Substitutions in a minibinder against a head-tail adaptor protein

The target is the head-tail adaptor protein from Aurantimonadaceae.

Target sequence: MALDVSAAFNSRLTTAATHERDVGGGYDADGYAVPGTTQTTAIRASIQPLSAKEFDNMPEGLRDEAQAKVFTRFPLEPADRIITGERYKVLSVDDWQPLGGYSRAILGALR

Starting binder sequence: SNALSAAEIRQYVKERAPVFFDKYGTDDKKAMGELFIRELKEKGLVKSEEDLEILGAEMADEYENELIARRNQ

Structure prediction before any mutation:
Amino acid sequence: MALDVSAAFNSRLTTAATHERDVGGGYDADGYAVPGTTQTTAIRASIQPLSAKEFDNMPEGLRDEAQAKVFTRFPLEPADRIITGERYKVLSVDDWQPLGGYSRAILGALR
Amino acid sequence: SNALSAAEIRQYVKERAPVFFDKYGTDDKKAMGELFIRELKEKGLVKSEEDLEILGAEMADEYENELIARRNQ
């Protein structure tokens, strides 16, 4: 077997993406806003379109915003952002992990 | 060649989900993802352990789509 070894080491199923999460904000004891920060992390993600069946089976509110699904080993939470060339927000995260801590999430457009 | 392109792999997942449903008939999508990883390893179709693990999750997702489609028939 003569395979292209460089192609085998490039992930064919995932793309490079940036994960963003806002942390640390809030209010002090006097009620004044305390600024938060944005954590960024380089991740690998598989981003795929949603099928008509997947749209039909979504809760009504989610259906209006949903544009894609994502699989990644990085632990996702709602309101996280995924940046790939397009900008996505994480709308919901499935709570199943079939092998090794994968997250599956629904993505919507981010302005 | 035992290595598949991304497009070939994703088409293969779609083709295998109904076969797994016909063979096992279970609601346990996680188990189907695990069995799919074993199938890919045994056949040498995917060499990367990271890709194998993500394909297990993708198969479990496609298997759930198959379950829903079969219920709606």
């Amino acid at each position: 077997m003569a395979l292209d070894v460089s192609a085998a080491f490039n992930s064919r199923l995932t793309t490079a993406a940036t994960h963003e999460r806002d942390v640390g904000g809030g209010y002090d004891a006097d009620g004044y806003a305390v600024p938060g920060t944005t954590q960024t992390t380089a991740i690998r993600a598989s981003i795929q379109p949603l099928s008509a069946k997947e749209f039909d089976n979504m809760p009504e509110g989610l259906r209006d915003e949903a544009q894609a699904k994502v699989f990644t080993r990085f632990p996702l939470e709602p309101a996280d952002r995924i940046i790939t060339g397009e900008r996505y927000k994480v709308l919901s995260v499935d709570d199943w992990q079939p092998l090794g801590g994968y997250s599956r999430a629904i993505l919507g457009a981010l302005r | 060649s035992n290595a598949l392109s991304a497009a070939e792999i994703r088409q293969y997942v779609k083709e295998r989900a109904p076969v797994f449903f016909d063979k096992y008939g279970t609601d346990d999508k996680k188990a189907m993802g695990e069995l799919f990883i074993r199938e890919l390893k045994e056949k040498g179709l995917v060499k990367s352990e990271e890709d194998l693990e993500i394909l297990g999750a993708e198969m479990a997702d496609e298997y759930e789509n198959e379950l829903i489609a079969r219920r709606n028939q």

All structures here, and all verdicts on whether a substitution helps, harms or preserves binding, are computed rather than measured.

Problem. The binder's E34, in helix 2, rests against target L99, while its E53, in helix 3, forms a salt bridge with target R73 and touches Y102. What does E34->N/E53->D do?

Solution. Predicted binding is essentially unchanged, so the starting design stays. N34 has no lasting contact, but D53 keeps both partners. A shorter acid apparently suffices, and E34's contact seems dispensable.

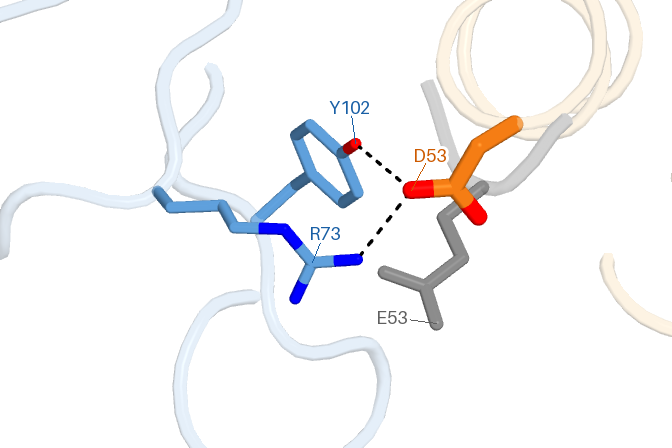
E53->D beside target R73 and Y102, with the old side chain gray, the new one orange and target residues blue. Throughout, dashed lines are the polar contacts of just the one model drawn; the text counts only contacts that most of the models share.

Problem. Binder A3, in the opening loop, grazes target R12, and binder I9, in helix 1, lies against target L13. How does A3->Y/I9->L fare?

Solution. It brings a predicted gain and becomes the best design so far. Y3 packs against target R12, while L9 leaves L13 and only brushes R12. An aromatic ring lying along arginine could explain the gain, though neither substitution is tested alone.

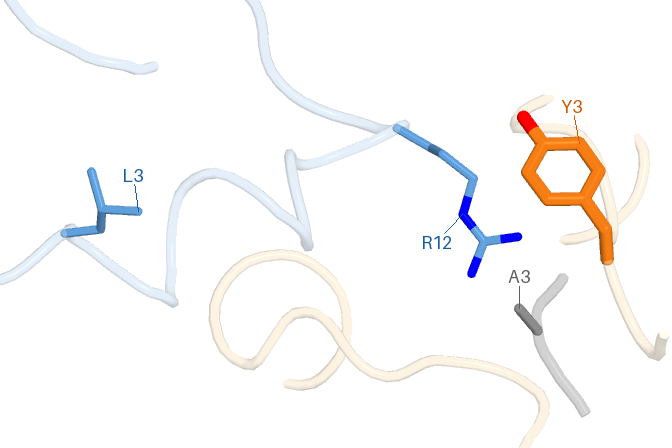
A3->Y with target L3 and R12.

Problem. The binder's loop residue L45 makes a backbone hydrogen bond to target R12, and its E50, in helix 3, hydrogen-bonds to target T14. What follows from L45->Q/E50->R?

Solution. A large predicted loss follows, and the pair is dropped. The binder cannot be placed reliably, so its new contacts are unknown. Losing leucine may loosen the loop, or arginine may fit poorly beside target T14.

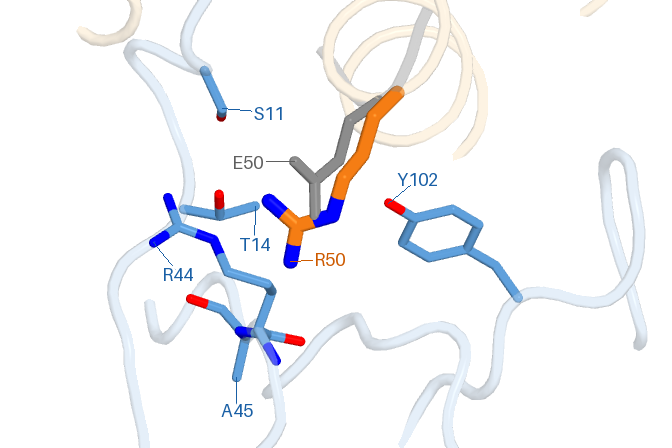
E50->R, overlaid on the earlier pose, with target T14 and R44.

Problem. In binder helix 3, I54 nestles among target L13, T14, S46, F71 and Y102, and D61 forms salt bridges with target K69 and R104. What about I54->K/D61->N?

Solution. This variant is predicted to bind far worse and is set aside. No dependable complex emerges. Lysine would bury a charge in a largely hydrophobic patch, and asparagine would forfeit the salt bridges; either might be enough.

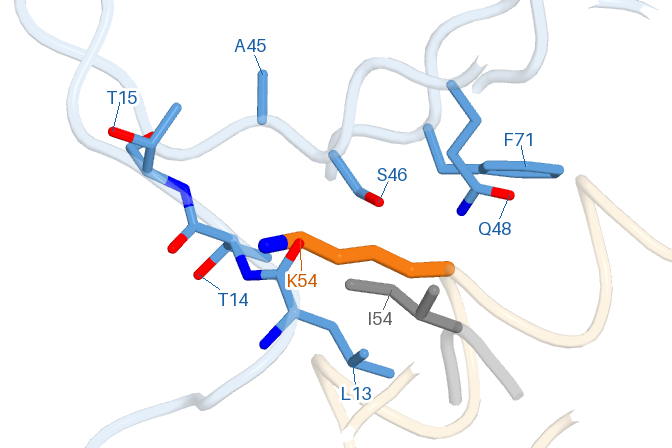
I54->K, overlaid on the earlier pose, with target L13, S46 and F71.

Problem. Binder E53 still pairs with target R73 and touches Y102. What does E53->D do by itself?

Solution. Predicted binding holds about level, and E53 stays. D53 keeps both contacts and adds target G100, suggesting that charge matters more here than length.

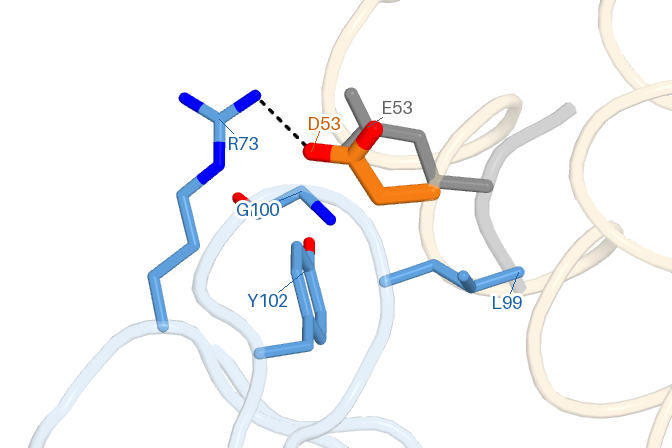
E53->D with target R73, G100 and Y102.

Problem. Binder Y3 leans on target R12, and binder N65, in helix 3, on target K53. Where does Y3->D/N65->R lead?

Solution. Predicted binding is reduced, so neither substitution is kept. D3 hardly reaches target R12, R65 sits near the positive target R104, and binder D51 loses its hydrogen bonds to the target backbone. Lost packing and charge repulsion may both contribute.

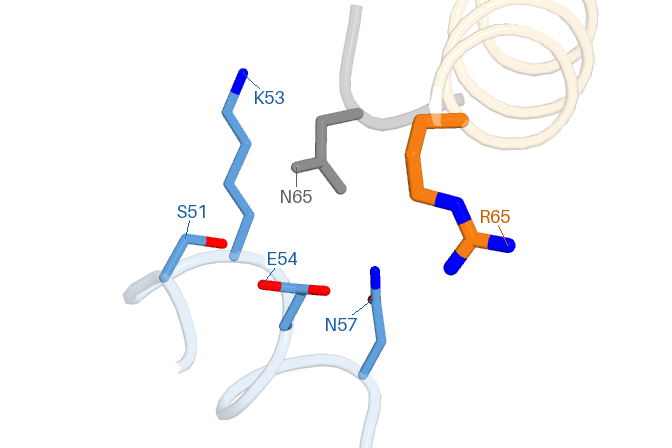
N65->R with target K53, E54 and N57.

Problem. Along binder helix 3, A57 contacts target F71 and P98, and A69 just reaches target K53. What is the effect of A57->W/A69->K?

Solution. The pair is expected to reduce affinity sharply and is discarded. With no trustworthy placement, the cause is a matter of inference: tryptophan may be too bulky for alanine's space, and lysine may repel target K53.

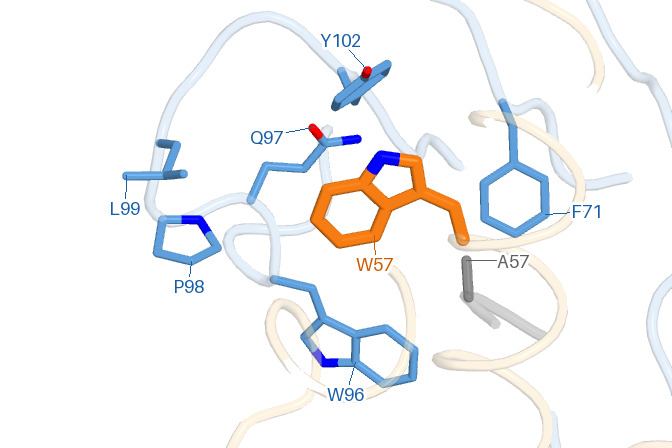
A57->W with target F71, W96 and P98.

Problem. Binder K29, in helix 2, lies against target W96. Binder E58, in helix 3, hydrogen-bonds to target Q48 and touches F71. How does K29->P/E58->R compare with the best design so far?

Solution. It is predicted to bind much worse and goes no further. Its position on the target is uncertain. Proline may distort helix 2, and arginine may be unable to reproduce glutamate's hydrogen bonding.

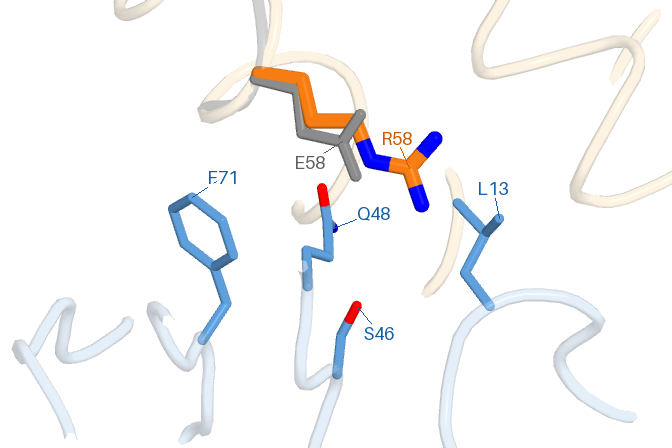
E58->R, overlaid on the earlier pose, with target S46, Q48 and F71.

Problem. The binder's loop residue K47 touches target F9, and its I68, in helix 3, touches target N57. What comes of K47->P/I68->E?

Solution. This round ends in a large predicted loss, and nothing is kept. No clear binding mode remains. Proline could constrain the loop awkwardly, while glutamate could give up isoleucine's packing.

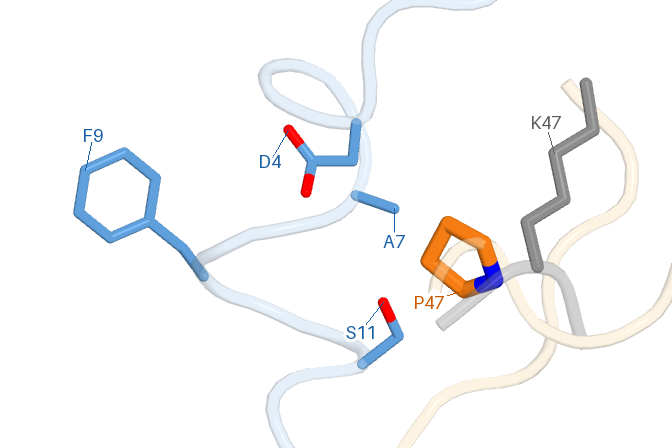
K47->P with target A7, F9 and S11.

Problem. Binder A6, in helix 1, brushes target R12 and L13, and binder G56, in helix 3, brushes target L99. What happens with A6->V/G56->I?

Solution. Predicted binding is greatly reduced, so both small residues stay. The complex is too uncertain to read, but light contact need not mean spare room: branched side chains might crowd the interface or the binder's own fold.

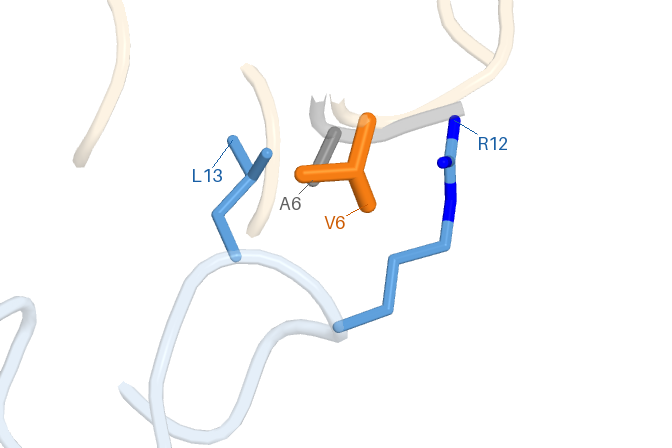
A6->V with target R12 and L13.

Problem. Binder E50 hydrogen-bonds to target T14. Its helix 3 neighbor D51 hydrogen-bonds to target S11 and the backbone of R12 and L13. How does E50->H/D51->I turn out?

Solution. It is predicted to impair binding severely and is rejected. No reliable arrangement is found. Isoleucine's side chain cannot make aspartate's hydrogen bonds, a plausible cause, although histidine may share the blame.

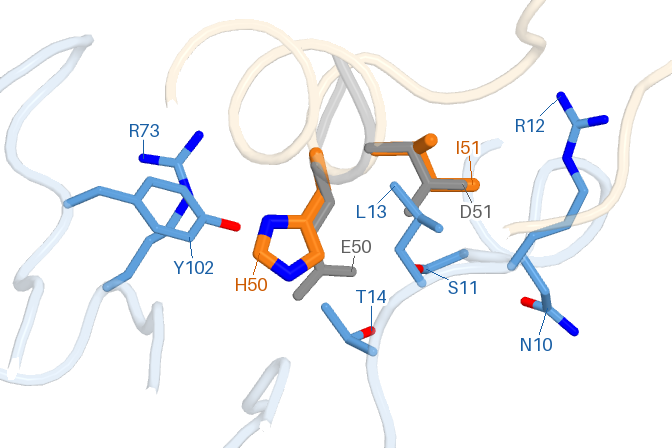
E50->H/D51->I, overlaid on the earlier pose, with target S11, R12, L13 and T14.

Problem. Binder K30, in helix 2, touches target W96 and P98 and hydrogen-bonds to the backbone of Q97, while binder E50 engages target T14. What does K30->R/E50->W bring?

Solution. The result is a predicted loss, and the pair is left behind. R30 contacts target P98 and L99, and W50 turns to target A7 and R44. Contacts also appear at target N10, but binder Y3 and N65 lose their packing. The new interactions seem not to repay those lost.

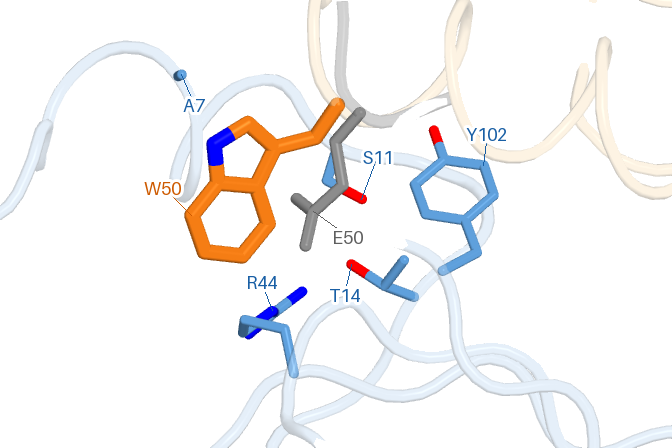
E50->W with target A7, T14 and R44.

Problem. Binder E53 pairs with target R73, and binder I68 rests on target N57. What should we expect of E53->L/I68->M?

Solution. Predicted binding falls steeply, and the best design so far stands. The variant has no convincing placement. Leucine, unlike the tolerated aspartate, cannot form the salt bridge, though methionine's effect is not separated out.

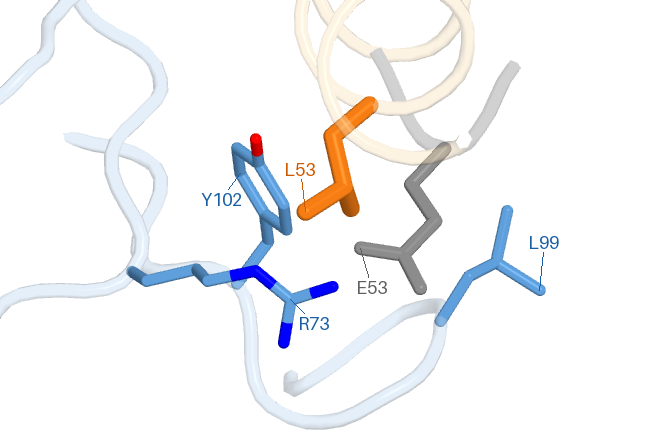
E53->L, overlaid on the earlier pose, with target R73 and Y102.

Problem. Take the same binder residues, still facing target R73 and N57. What about E53->K/I68->L?

Solution. This too is a large predicted loss and is dropped. The bound structure is again unresolved, but lysine would probably repel target R73. Both rounds that remove this acid also alter binder I68, so the case for the salt bridge is only suggestive.

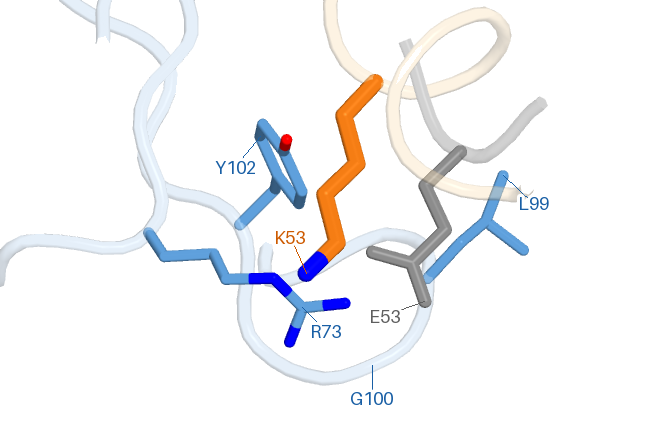
E53->K, overlaid on the earlier pose, with target R73 and Y102.

Problem. Binder F20, in helix 1, makes no consistent target contact, whereas binder I54 sits among target L13, T14, S46, F71 and Y102. What results from F20->Y/I54->L?

Solution. Predicted binding is improved, making this the best design so far. Y20 stays off the interface, and L54 keeps all those neighbors except T14. Binder R10 gains packing against target L13 and binder E58 a hydrogen bond to target S46, while binder E50 lets go of T14. Leucine may seat the helix better, though an indirect contribution from Y20 is possible.

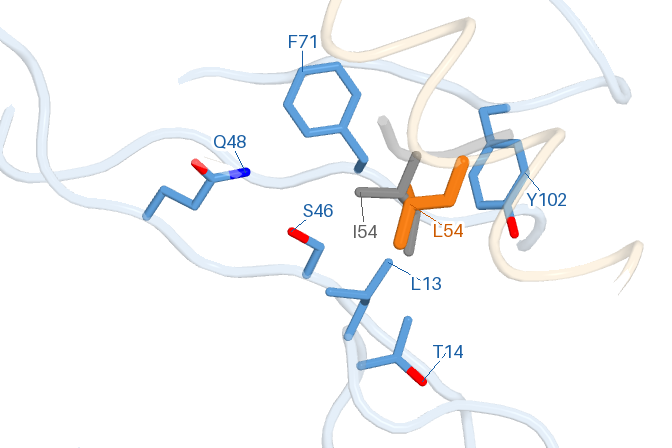
I54->L with target L13, S46, F71 and Y102.

Problem. Binder N65 now touches and hydrogen-bonds to target E54. What does N65->Q do?

Solution. It is expected to enhance affinity and is carried forward. Q65 still touches target E54 but hydrogen-bonds to target N57 through both side chain and backbone. Binder E62 also gains a salt bridge with target K53, although binder K14 nears the like-charged target K69. Glutamine's extra methylene probably gives its amide a more useful reach.

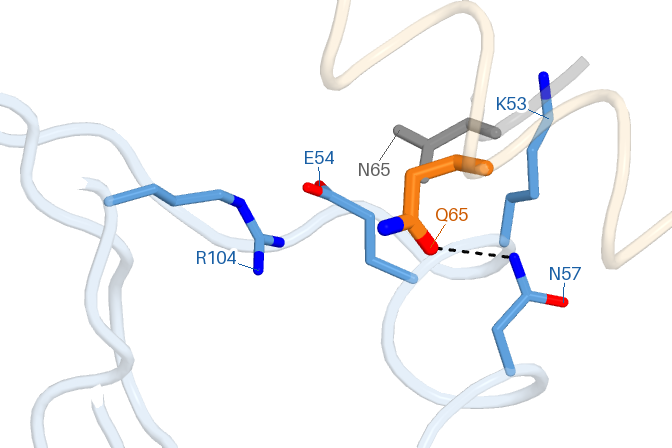
N65->Q with target K53, E54 and N57.

Problem. Binder D61 bridges to target K69 and R104 and touches F71, with the target's acidic E54 and D94 close by. How does D61->W fare?

Solution. It is predicted to bind far worse, so D61 remains. No credible complex is obtained. This lone substitution shows that the position matters, probably because tryptophan removes the salt bridges and forces bulk into a charged site.

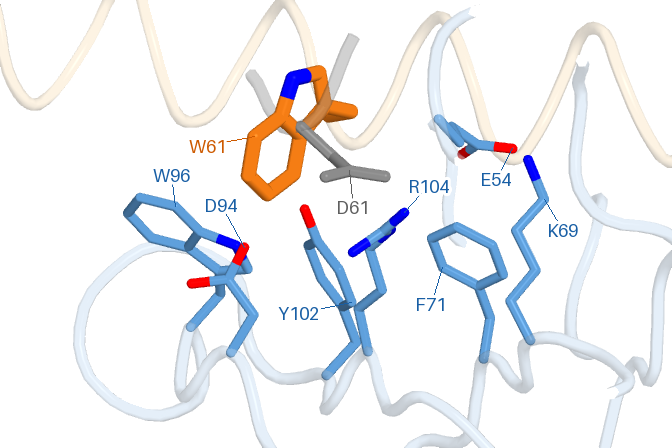
D61->W with target K69, F71 and R104.

Problem. Binder L54 contacts target L13, S46, F71 and Y102, and binder E62, also in helix 3, pairs with target K53. What follows from L54->R/E62->A?

Solution. A large predicted loss rules the pair out. The binding geometry is uncertain, as it was with lysine at binder position 54. The hydrophobic patch probably disfavors a charge, and losing E62's salt bridge may add to the cost.

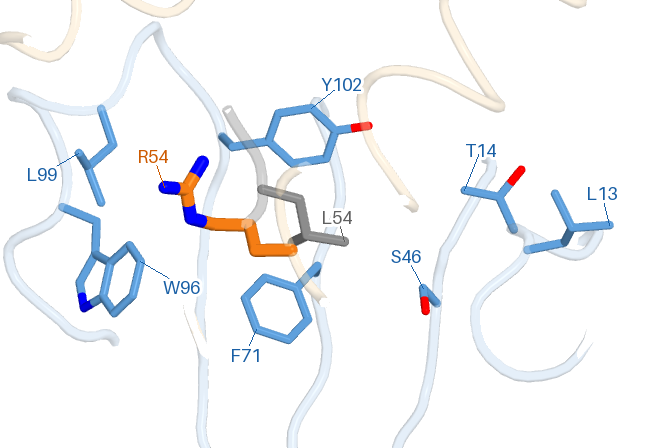
L54->R with target L13, F71 and Y102.

The best design overall carries A3->Y/I9->L/F20->Y/I54->L/N65->Q. It is predicted to bind far better than the start, with a confidently modelled interface.

Final binder sequence: SNYLSAAELRQYVKERAPVYFDKYGTDDKKAMGELFIRELKEKGLVKSEEDLELLGAEMADEYEQELIARRNQ

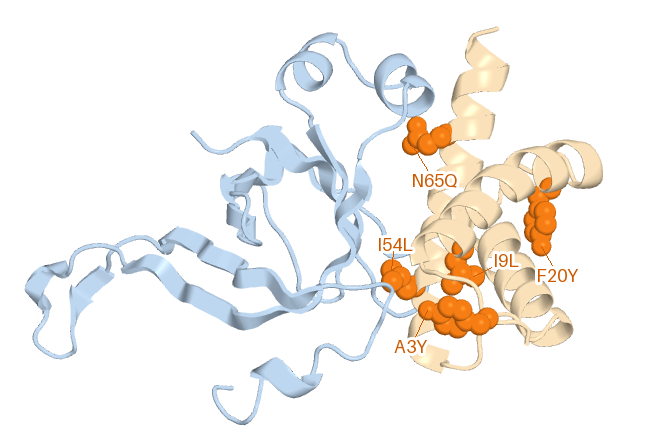
The final complex, with the target pale blue, the binder pale orange and side chains that differ from the start as orange spheres.

The predictions favor an interface carried by binder helix 3, with an aliphatic residue at position 54, leucine in the best design, against target L13, F71 and Y102. Around it they favor binder acids: D51 for target S11, glutamate or aspartate at 53 for target R73, E58 for target S46 and Q48, and D61 for target K69 and R104. Toward the edges, they favor glutamine at binder position 65 for target N57 and, less certainly, tyrosine at 3 for target R12.

They disfavor tryptophan at binder position 61. On the weaker evidence of paired substitutions, they also argue against removing those acids, placing a positive charge at 54 or 65, replacing E50 or I68, enlarging the small residues at 6, 56 and 57, and putting proline at 29 or 47.